# Side-chain replacements in a minibinder against ArsN2

The target was the arsenic resistance N-acetyltransferase ArsN2 from Lysobacter.

Target sequence: MRLVSPVLIEQETLAFLAGSGLPVADLGANSTVRLFAARRGNVIDGVVGLELDGPHVLLRSLAVSAELRGSGLGVALVGFAERAAAESGAVGLYLLTTTAADFFRRLDFVDLDRTQAPPAIAATQEFASLCPASSAFLYKRLGP

Starting binder sequence: MKSFAELLKSLMAPLSDEDYKEVKKDTKRQIKRSPGNNKQERKEIKETIKAFKEVDEEREKKKQ

Predicted structure:
């Protein structure tokens, strides 16, 4: 298992996410977002984020450096995110994606109608404004 | 529901001593680079320091 550890919302991490084409505008102001990274020394290889606000957790900010795509790091980061969300007491893990829906479906996430989003998920910046309406909305049940 | 500090503690507890040392080293470097200019950044730093302090204490108890 790749070592994944907490990372601060700071300039290098934000640059990695922005360079991967992901929204970063709300991260510095959002007290519920926590970021985790796989690193090699000072080099960020991948990032995953969680909005930890109650039993329904949003997965966001998943990115893997271009040189490591297809290496299994994305799967490892999602596995970490699932474990972290479950350890926090979450019962469900949610995400929005425009380009990676099939990747998440292979990891047993299922499509969910946006009208079924829990209130805490519907209130996030990702859901309300940052992601296009055309994004897939996916869900995975956690825990027993 | 766990606080973020409690969550970090549970995520770091199973790490080998070597992996934990590497995570601490990286985290200290990030904190030194952070200017602490806004409230959310300072809060994140406080929560992170708290979590590592608690994990350090628990790992020391296991050695005894």

All structures and effects on binding described here were computed, and none was tested by experiment.

## 1. Val23Thr

Val23Thr, in the binder's second helix, produced a large predicted loss against the starting design, which remained the baseline. Valine had rested against target Leu3 and Ser5, whereas the mutant could not be placed reliably on the target. Threonine is similar in shape but trades a methyl group for a hydroxyl, so polarity was the likely problem.

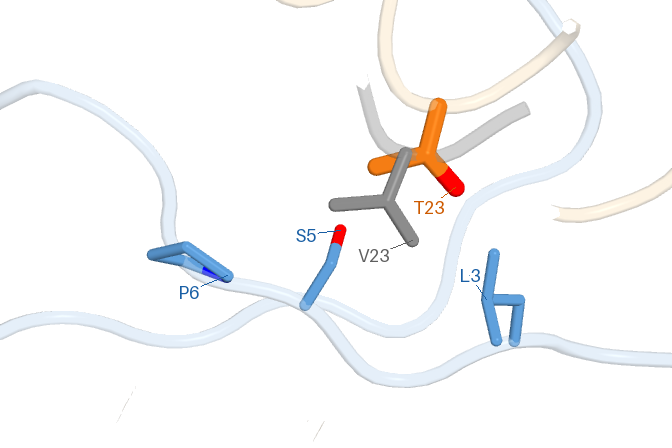
Val23Thr beside target Leu3, Ser5 and Pro6, with the old side chain in gray, the new one in orange and target residues in blue. Throughout, dashed lines are the polar contacts of just the one model drawn; the text counts only contacts that most of the models share.

## 2. Met1Leu and Lys46Arg

Met1Leu at the N-terminus, together with Lys46Arg in helix 3, came out far behind in the prediction. Methionine had contacted target Gly54, Pro55, Ser88 and Gly89, while the lysine had no consistent partner. The model found no dependable binding arrangement for the mutant, and neither replacement could be blamed alone.

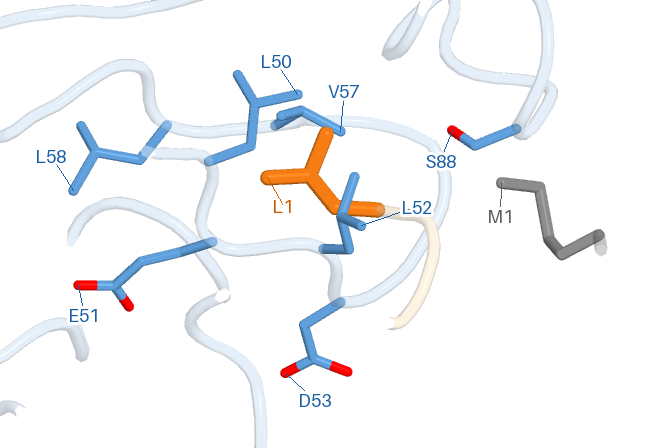
Met1Leu superimposed on the baseline pose, near target Leu52, Asp53 and Ser88.

## 3. Met1Asn and Phe4Tyr

Combining Met1Asn with Phe4Tyr, in helix 1, outperformed the baseline in silico, and both were carried forward. Asparagine only grazed target Gly54, Ser88 and Gly89. Tyrosine kept the ring's contact with target Arg34 and also reached Leu52. That longer reach may have helped, although the two replacements were never separated.

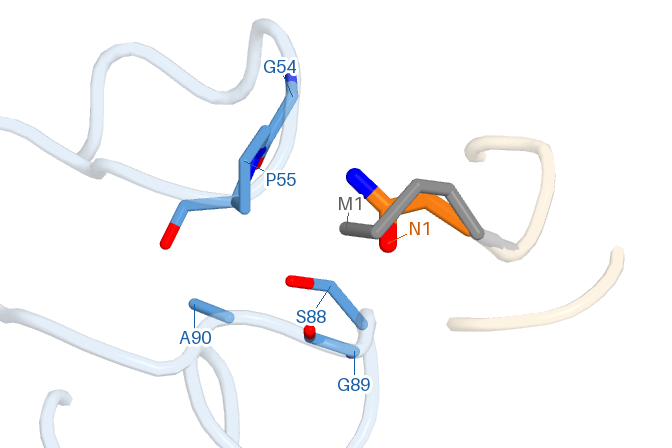
Met1Asn beside target Gly54, Pro55, Ser88 and Gly89.

## 4. Leu7Gln

Leu7Gln, in helix 1, was predicted to be strongly deleterious. Leucine had lain against Ala84, Glu87 and Ser88 on a target helix, and the mutant had no convincing docked position. A polar amide is costly to bury without hydrogen-bond partners, which probably made glutamine a poor substitute.

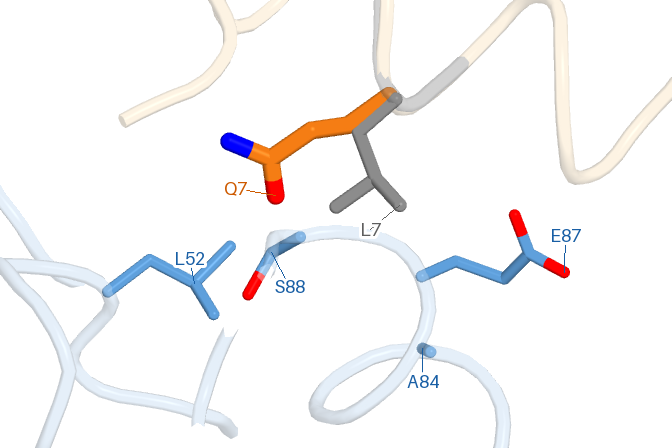
Leu7Gln superimposed on the baseline pose, with target Leu52, Ala84, Glu87 and Ser88.

## 5. Glu44Lys

The charge reversal Glu44Lys, in helix 3, was predicted to be neutral and was not kept. Glutamate had contacted target Leu8 and hydrogen-bonded to the Ile9 backbone. Lysine instead formed a salt bridge with target Glu10 and a hydrogen bond to the Val33 backbone. With other contacts also gained and lost, one set of interactions apparently replaced another of similar value.

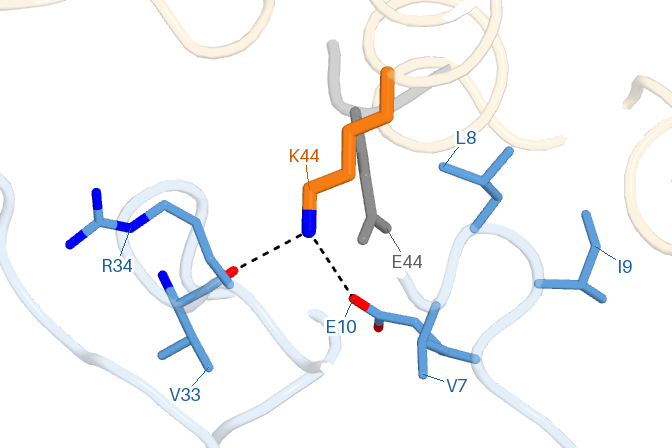
Glu44Lys among target Leu8, Ile9, Glu10 and Val33.

## 6. Leu15Ile and Glu44Arg

The mutant carrying Leu15Ile, in the loop after helix 1, and Glu44Arg underperformed in silico. Either loop residue only brushed target Leu3. Arginine stayed against target Leu8 but bonded to the backbone of Val33 in place of Ile9, and binder Glu47 lost its salt bridge to target Arg34. That loss may have contributed, but could not be assigned to one replacement.

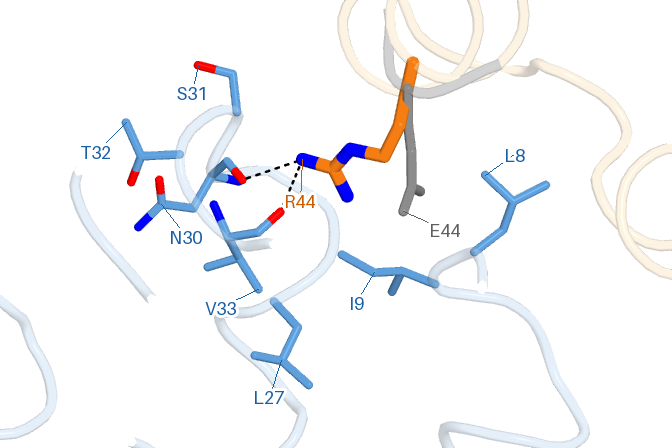
Glu44Arg near target Leu8, Ile9 and Val33.

## 7. Gln30Phe

Gln30Phe, in helix 2, made the design much less likely to bind, by the model. Glutamine had lain along target Val7 and Leu8 and hydrogen-bonded to the Leu8 backbone. No reliable complex emerged with phenylalanine, whose ring cannot make that bond and may have been too bulky beside this target loop.

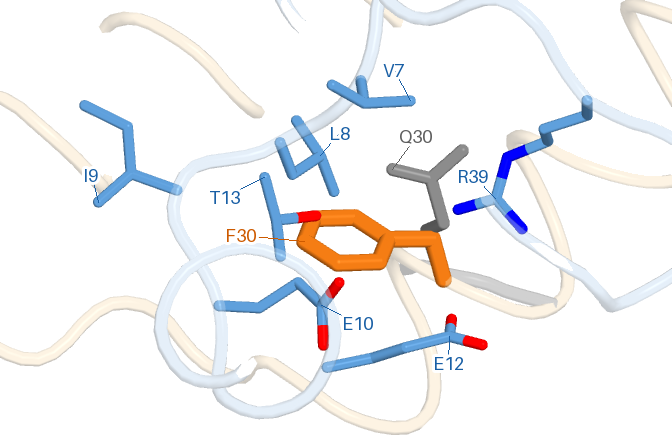
Gln30Phe superimposed on the baseline pose, beside target Val7, Leu8, Ile9 and Glu10.

## 8. Glu44Trp

Glu44Trp came out level in the prediction, leaving the baseline unchanged. Tryptophan spread across target Pro6, Val7 and Leu8 but gave up the hydrogen bond to Ile9, while binder Ser10 gained contact with target Glu87. The added surface presumably did no more than offset the lost bond.

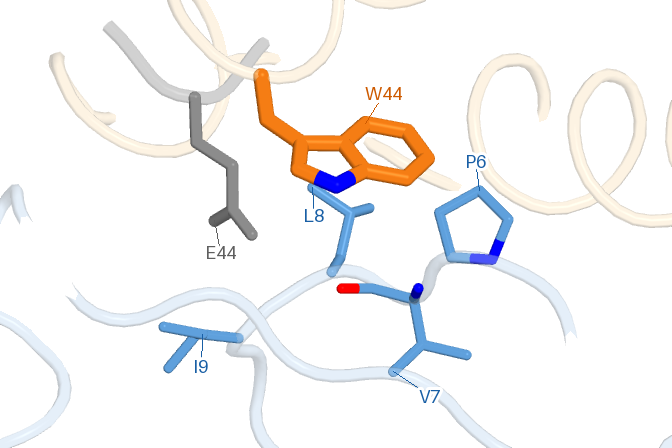
Glu44Trp with target Pro6, Val7, Leu8 and Ile9.

## 9. Glu41Leu

Glu41Leu, in helix 3, gave a predicted gain and entered the baseline. The glutamate had made no lasting contact, whereas leucine settled against target Glu10. Binder Ser10 and Phe52 also gained contacts with target Glu87 and Pro6, respectively. Leucine plausibly helped by supplying nonpolar surface while removing a negative charge near an acidic residue.

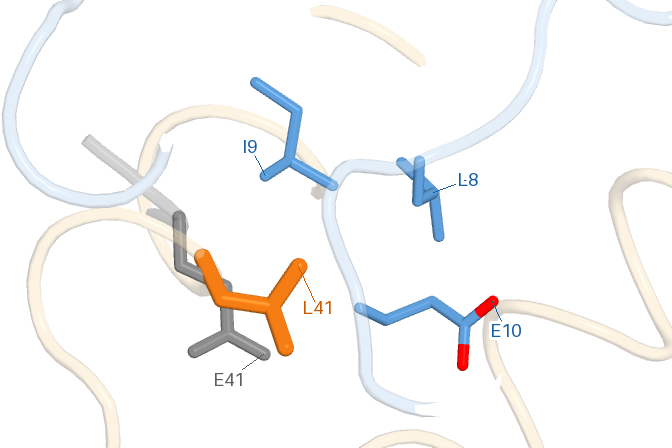
Glu41Leu beside target Leu8, Ile9 and Glu10.

## 10. Val23Ile

Val23Ile matched the new baseline in silico and was not adopted. Isoleucine preserved the contacts with target Leu3 and Ser5. Elsewhere, binder Met12 reached target Pro6 and binder Leu11 lost touch with target Phe80. Taken with the threonine mutant, this suggested that the site tolerated extra hydrocarbon far more readily than a hydroxyl.

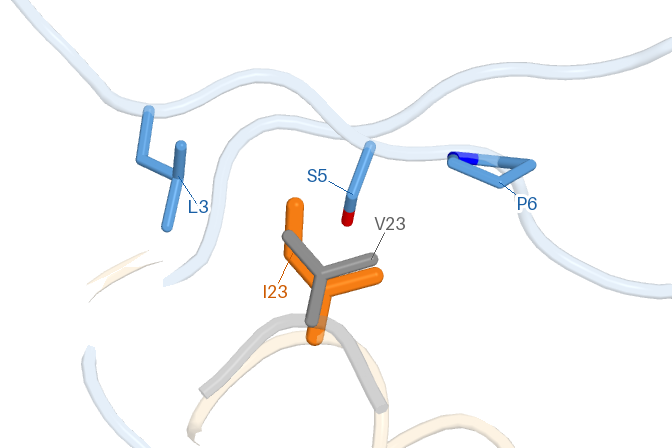
Val23Ile next to target Leu3, Ser5 and Pro6.

## 11. Leu7Phe

Leu7Phe came out behind in the prediction. The ring retained target Ala84 and Ser88 and reached Phe36 and Leu52, but left Glu87. Binder Lys2 and Glu44 lost their packing against target Glu87 and Ile9, respectively, and the salt bridge from binder Glu47 to target Arg34 disappeared. The larger side chain may have won local contacts by shifting the rest of the binder.

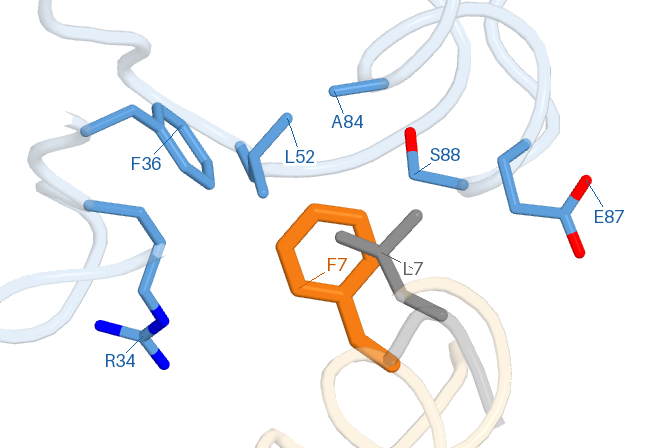
Leu7Phe among target Phe36, Leu52, Ala84, Glu87 and Ser88.

## 12. Gln30Val

Gln30Val was predicted to be deleterious. Valine touched target Leu8 and Glu10 but made no hydrogen bond to the backbone. Binder Asp26 also lost its salt bridge to target Arg39, and binder Phe52 parted from target Pro6. Both a large and a small nonpolar residue had now fallen behind here, pointing to the amide as the useful feature.

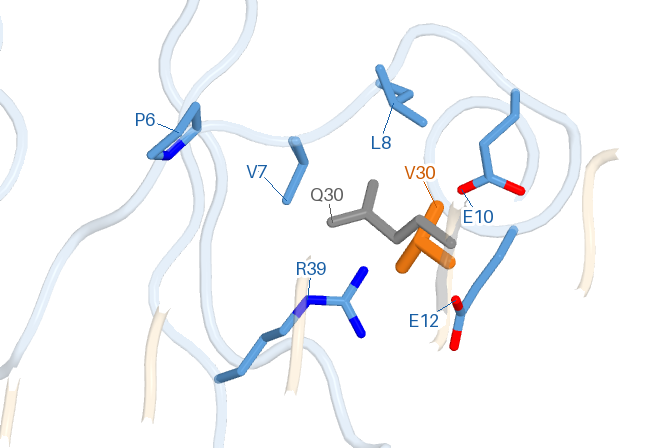
Gln30Val near target Val7, Leu8, Glu10 and Arg39.

## 13. Tyr4Trp and Leu11Trp

Two replacements in helix 1, Tyr4Trp and Leu11Trp, together caused a large predicted loss. Binder Trp4 kept the contact with target Arg34 and added Phe36. At binder position 11, leucine had met target Phe36, Phe80 and Ala84, whereas tryptophan met Pro6 and Phe80. Binder Lys2 lost its packing and hydrogen bond with target Glu87, and binder Leu7 left target Ala84. The added bulk probably displaced the helix, though each ring's share was unknown.

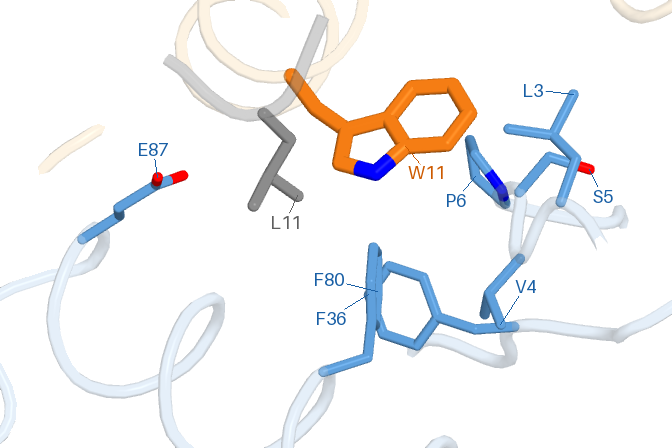
Leu11Trp with target Pro6, Phe36, Phe80 and Glu87.

## 14. Gln40Leu

Gln40Leu, in helix 3, made no appreciable difference to the prediction and was set aside. Contact moved from target Gly28 to Ala29, Asn30 and Ser31. Binder Asn1 gained a hydrogen bond to the target Gly54 backbone, while binder Phe52 lost target Pro6. Touching more residues thus brought no evident advantage.

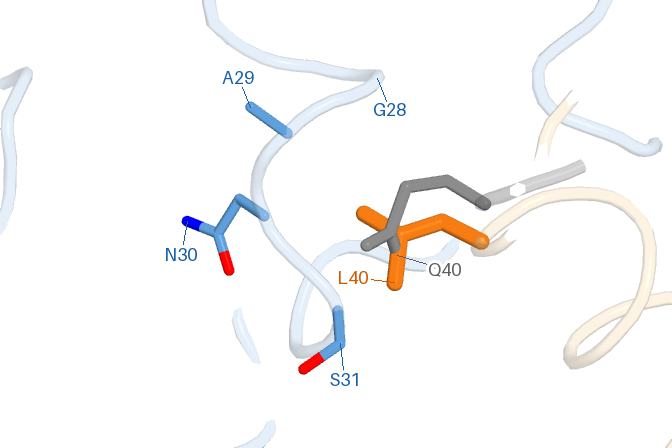
Gln40Leu alongside target Gly28, Ala29, Asn30 and Ser31.

## 15. Leu41Val

With Leu41Val, the design was less likely to bind, by the model. Valine lost target Glu10 and only skimmed Ile9. Binder Gln40 gained target Ser31, but binder Ser10, Glu44 and Phe52 lost packing against target Glu87, Ile9 and Pro6, respectively. Valine may have been too short, and its branched beta carbon also suits helices less well.

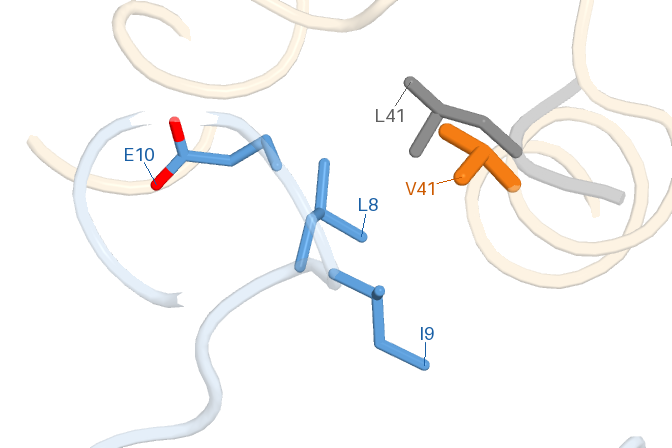
Leu41Val beside target Leu8, Ile9 and Glu10.

## 16. Thr48Gln

Thr48Gln, in helix 3, was neutral in silico and was not retained. Threonine had made glancing contact with target Leu8, and the longer glutamine met Pro6, Val7 and Leu8 just as lightly. Binder Ser10, Leu11 and Phe52 lost contacts without a clear penalty, a reminder that a lost contact need not change the outcome.

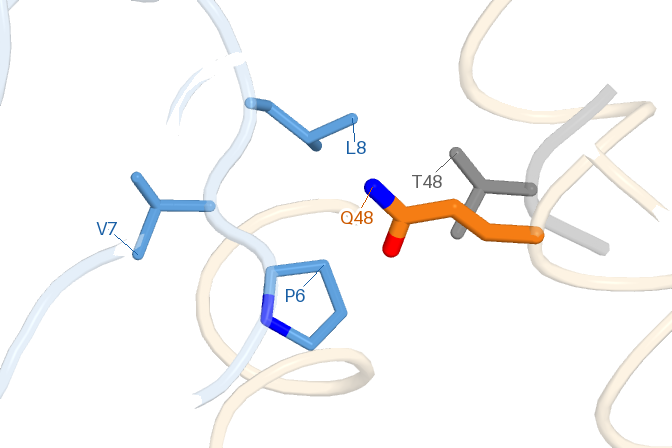
Thr48Gln near target Pro6, Val7 and Leu8.

## 17. Arg33Ala

Arg33Ala, in helix 2, brought neither a predicted gain nor a loss, so arginine stayed. It had formed a salt bridge with target Glu12, whereas alanine had no persistent contact. The bridge apparently contributed little, perhaps because pairing two charges scarcely repaid the cost of removing water from them.

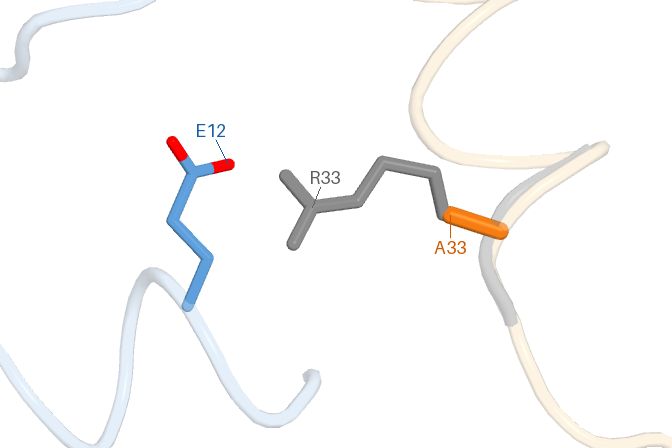
Arg33Ala with target Glu12.

## 18. Thr27Val

Thr27Val, in helix 2, came out ahead in the prediction and was kept. Threonine had no regular target partner, and valine touched target Pro6 only lightly. Nearby, binder Asp26 gained a hydrogen bond to target Ser5 while losing its packing against Arg39, and binder Gln30 gained one to the target Pro6 backbone. Exchanging a hydroxyl for a methyl may therefore have acted indirectly, by positioning these neighbors.

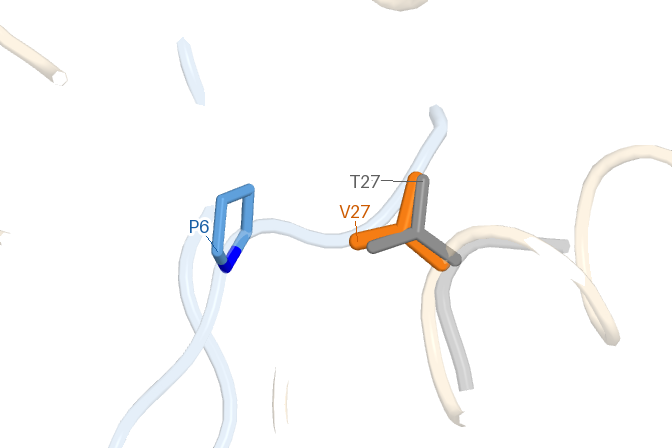
Thr27Val with target Pro6.

## The resulting design

The best design carried Met1Asn, Phe4Tyr, Thr27Val and Glu41Leu. It far outperformed the starting binder in silico, and its interface was modeled with confidence.

Final binder sequence: NKSYAELLKSLMAPLSDEDYKEVKKDVKRQIKRSPGNNKQLRKEIKETIKAFKEVDEEREKKKQ

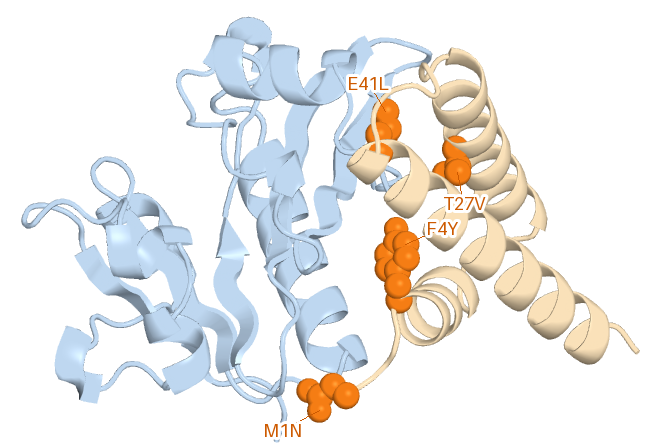
The whole final complex, with the target in pale blue, the binder in pale orange and the side chains that differ from the start as orange spheres.

## What the predictions favored

On binder helix 1, the predictions favored medium-sized aliphatic residues against the target surface around Phe36, Ala84 and Ser88. Leucine at position 7 outperformed both a polar and an aromatic substitute. Binder Leu11 shared this surface, while Lys2 paired with target Glu87. Binder Asn1 and Tyr4, facing target Gly54 and Arg34, were supported only as a pair.

Along the target's N-terminal stretch, from Leu3 to Glu10, the model preferred nonpolar side chains around a few hydrogen bonds. In the binder, this meant valine or isoleucine at 23, valine at 27 and leucine at 41, with Gln30 bonding to the target backbone and Asp26 engaging target Ser5 and Arg39. Binder positions 33, 40, 44 and 48 tolerated the single replacements tried, without predicted benefit.

The changes to avoid, by these predictions, were polar residues at binder positions 7 and 23, nonpolar substitutes for Gln30, shortening Leu41 to valine, and extra bulk on helix 1 in the form of phenylalanine at 7 or tryptophans at both 4 and 11.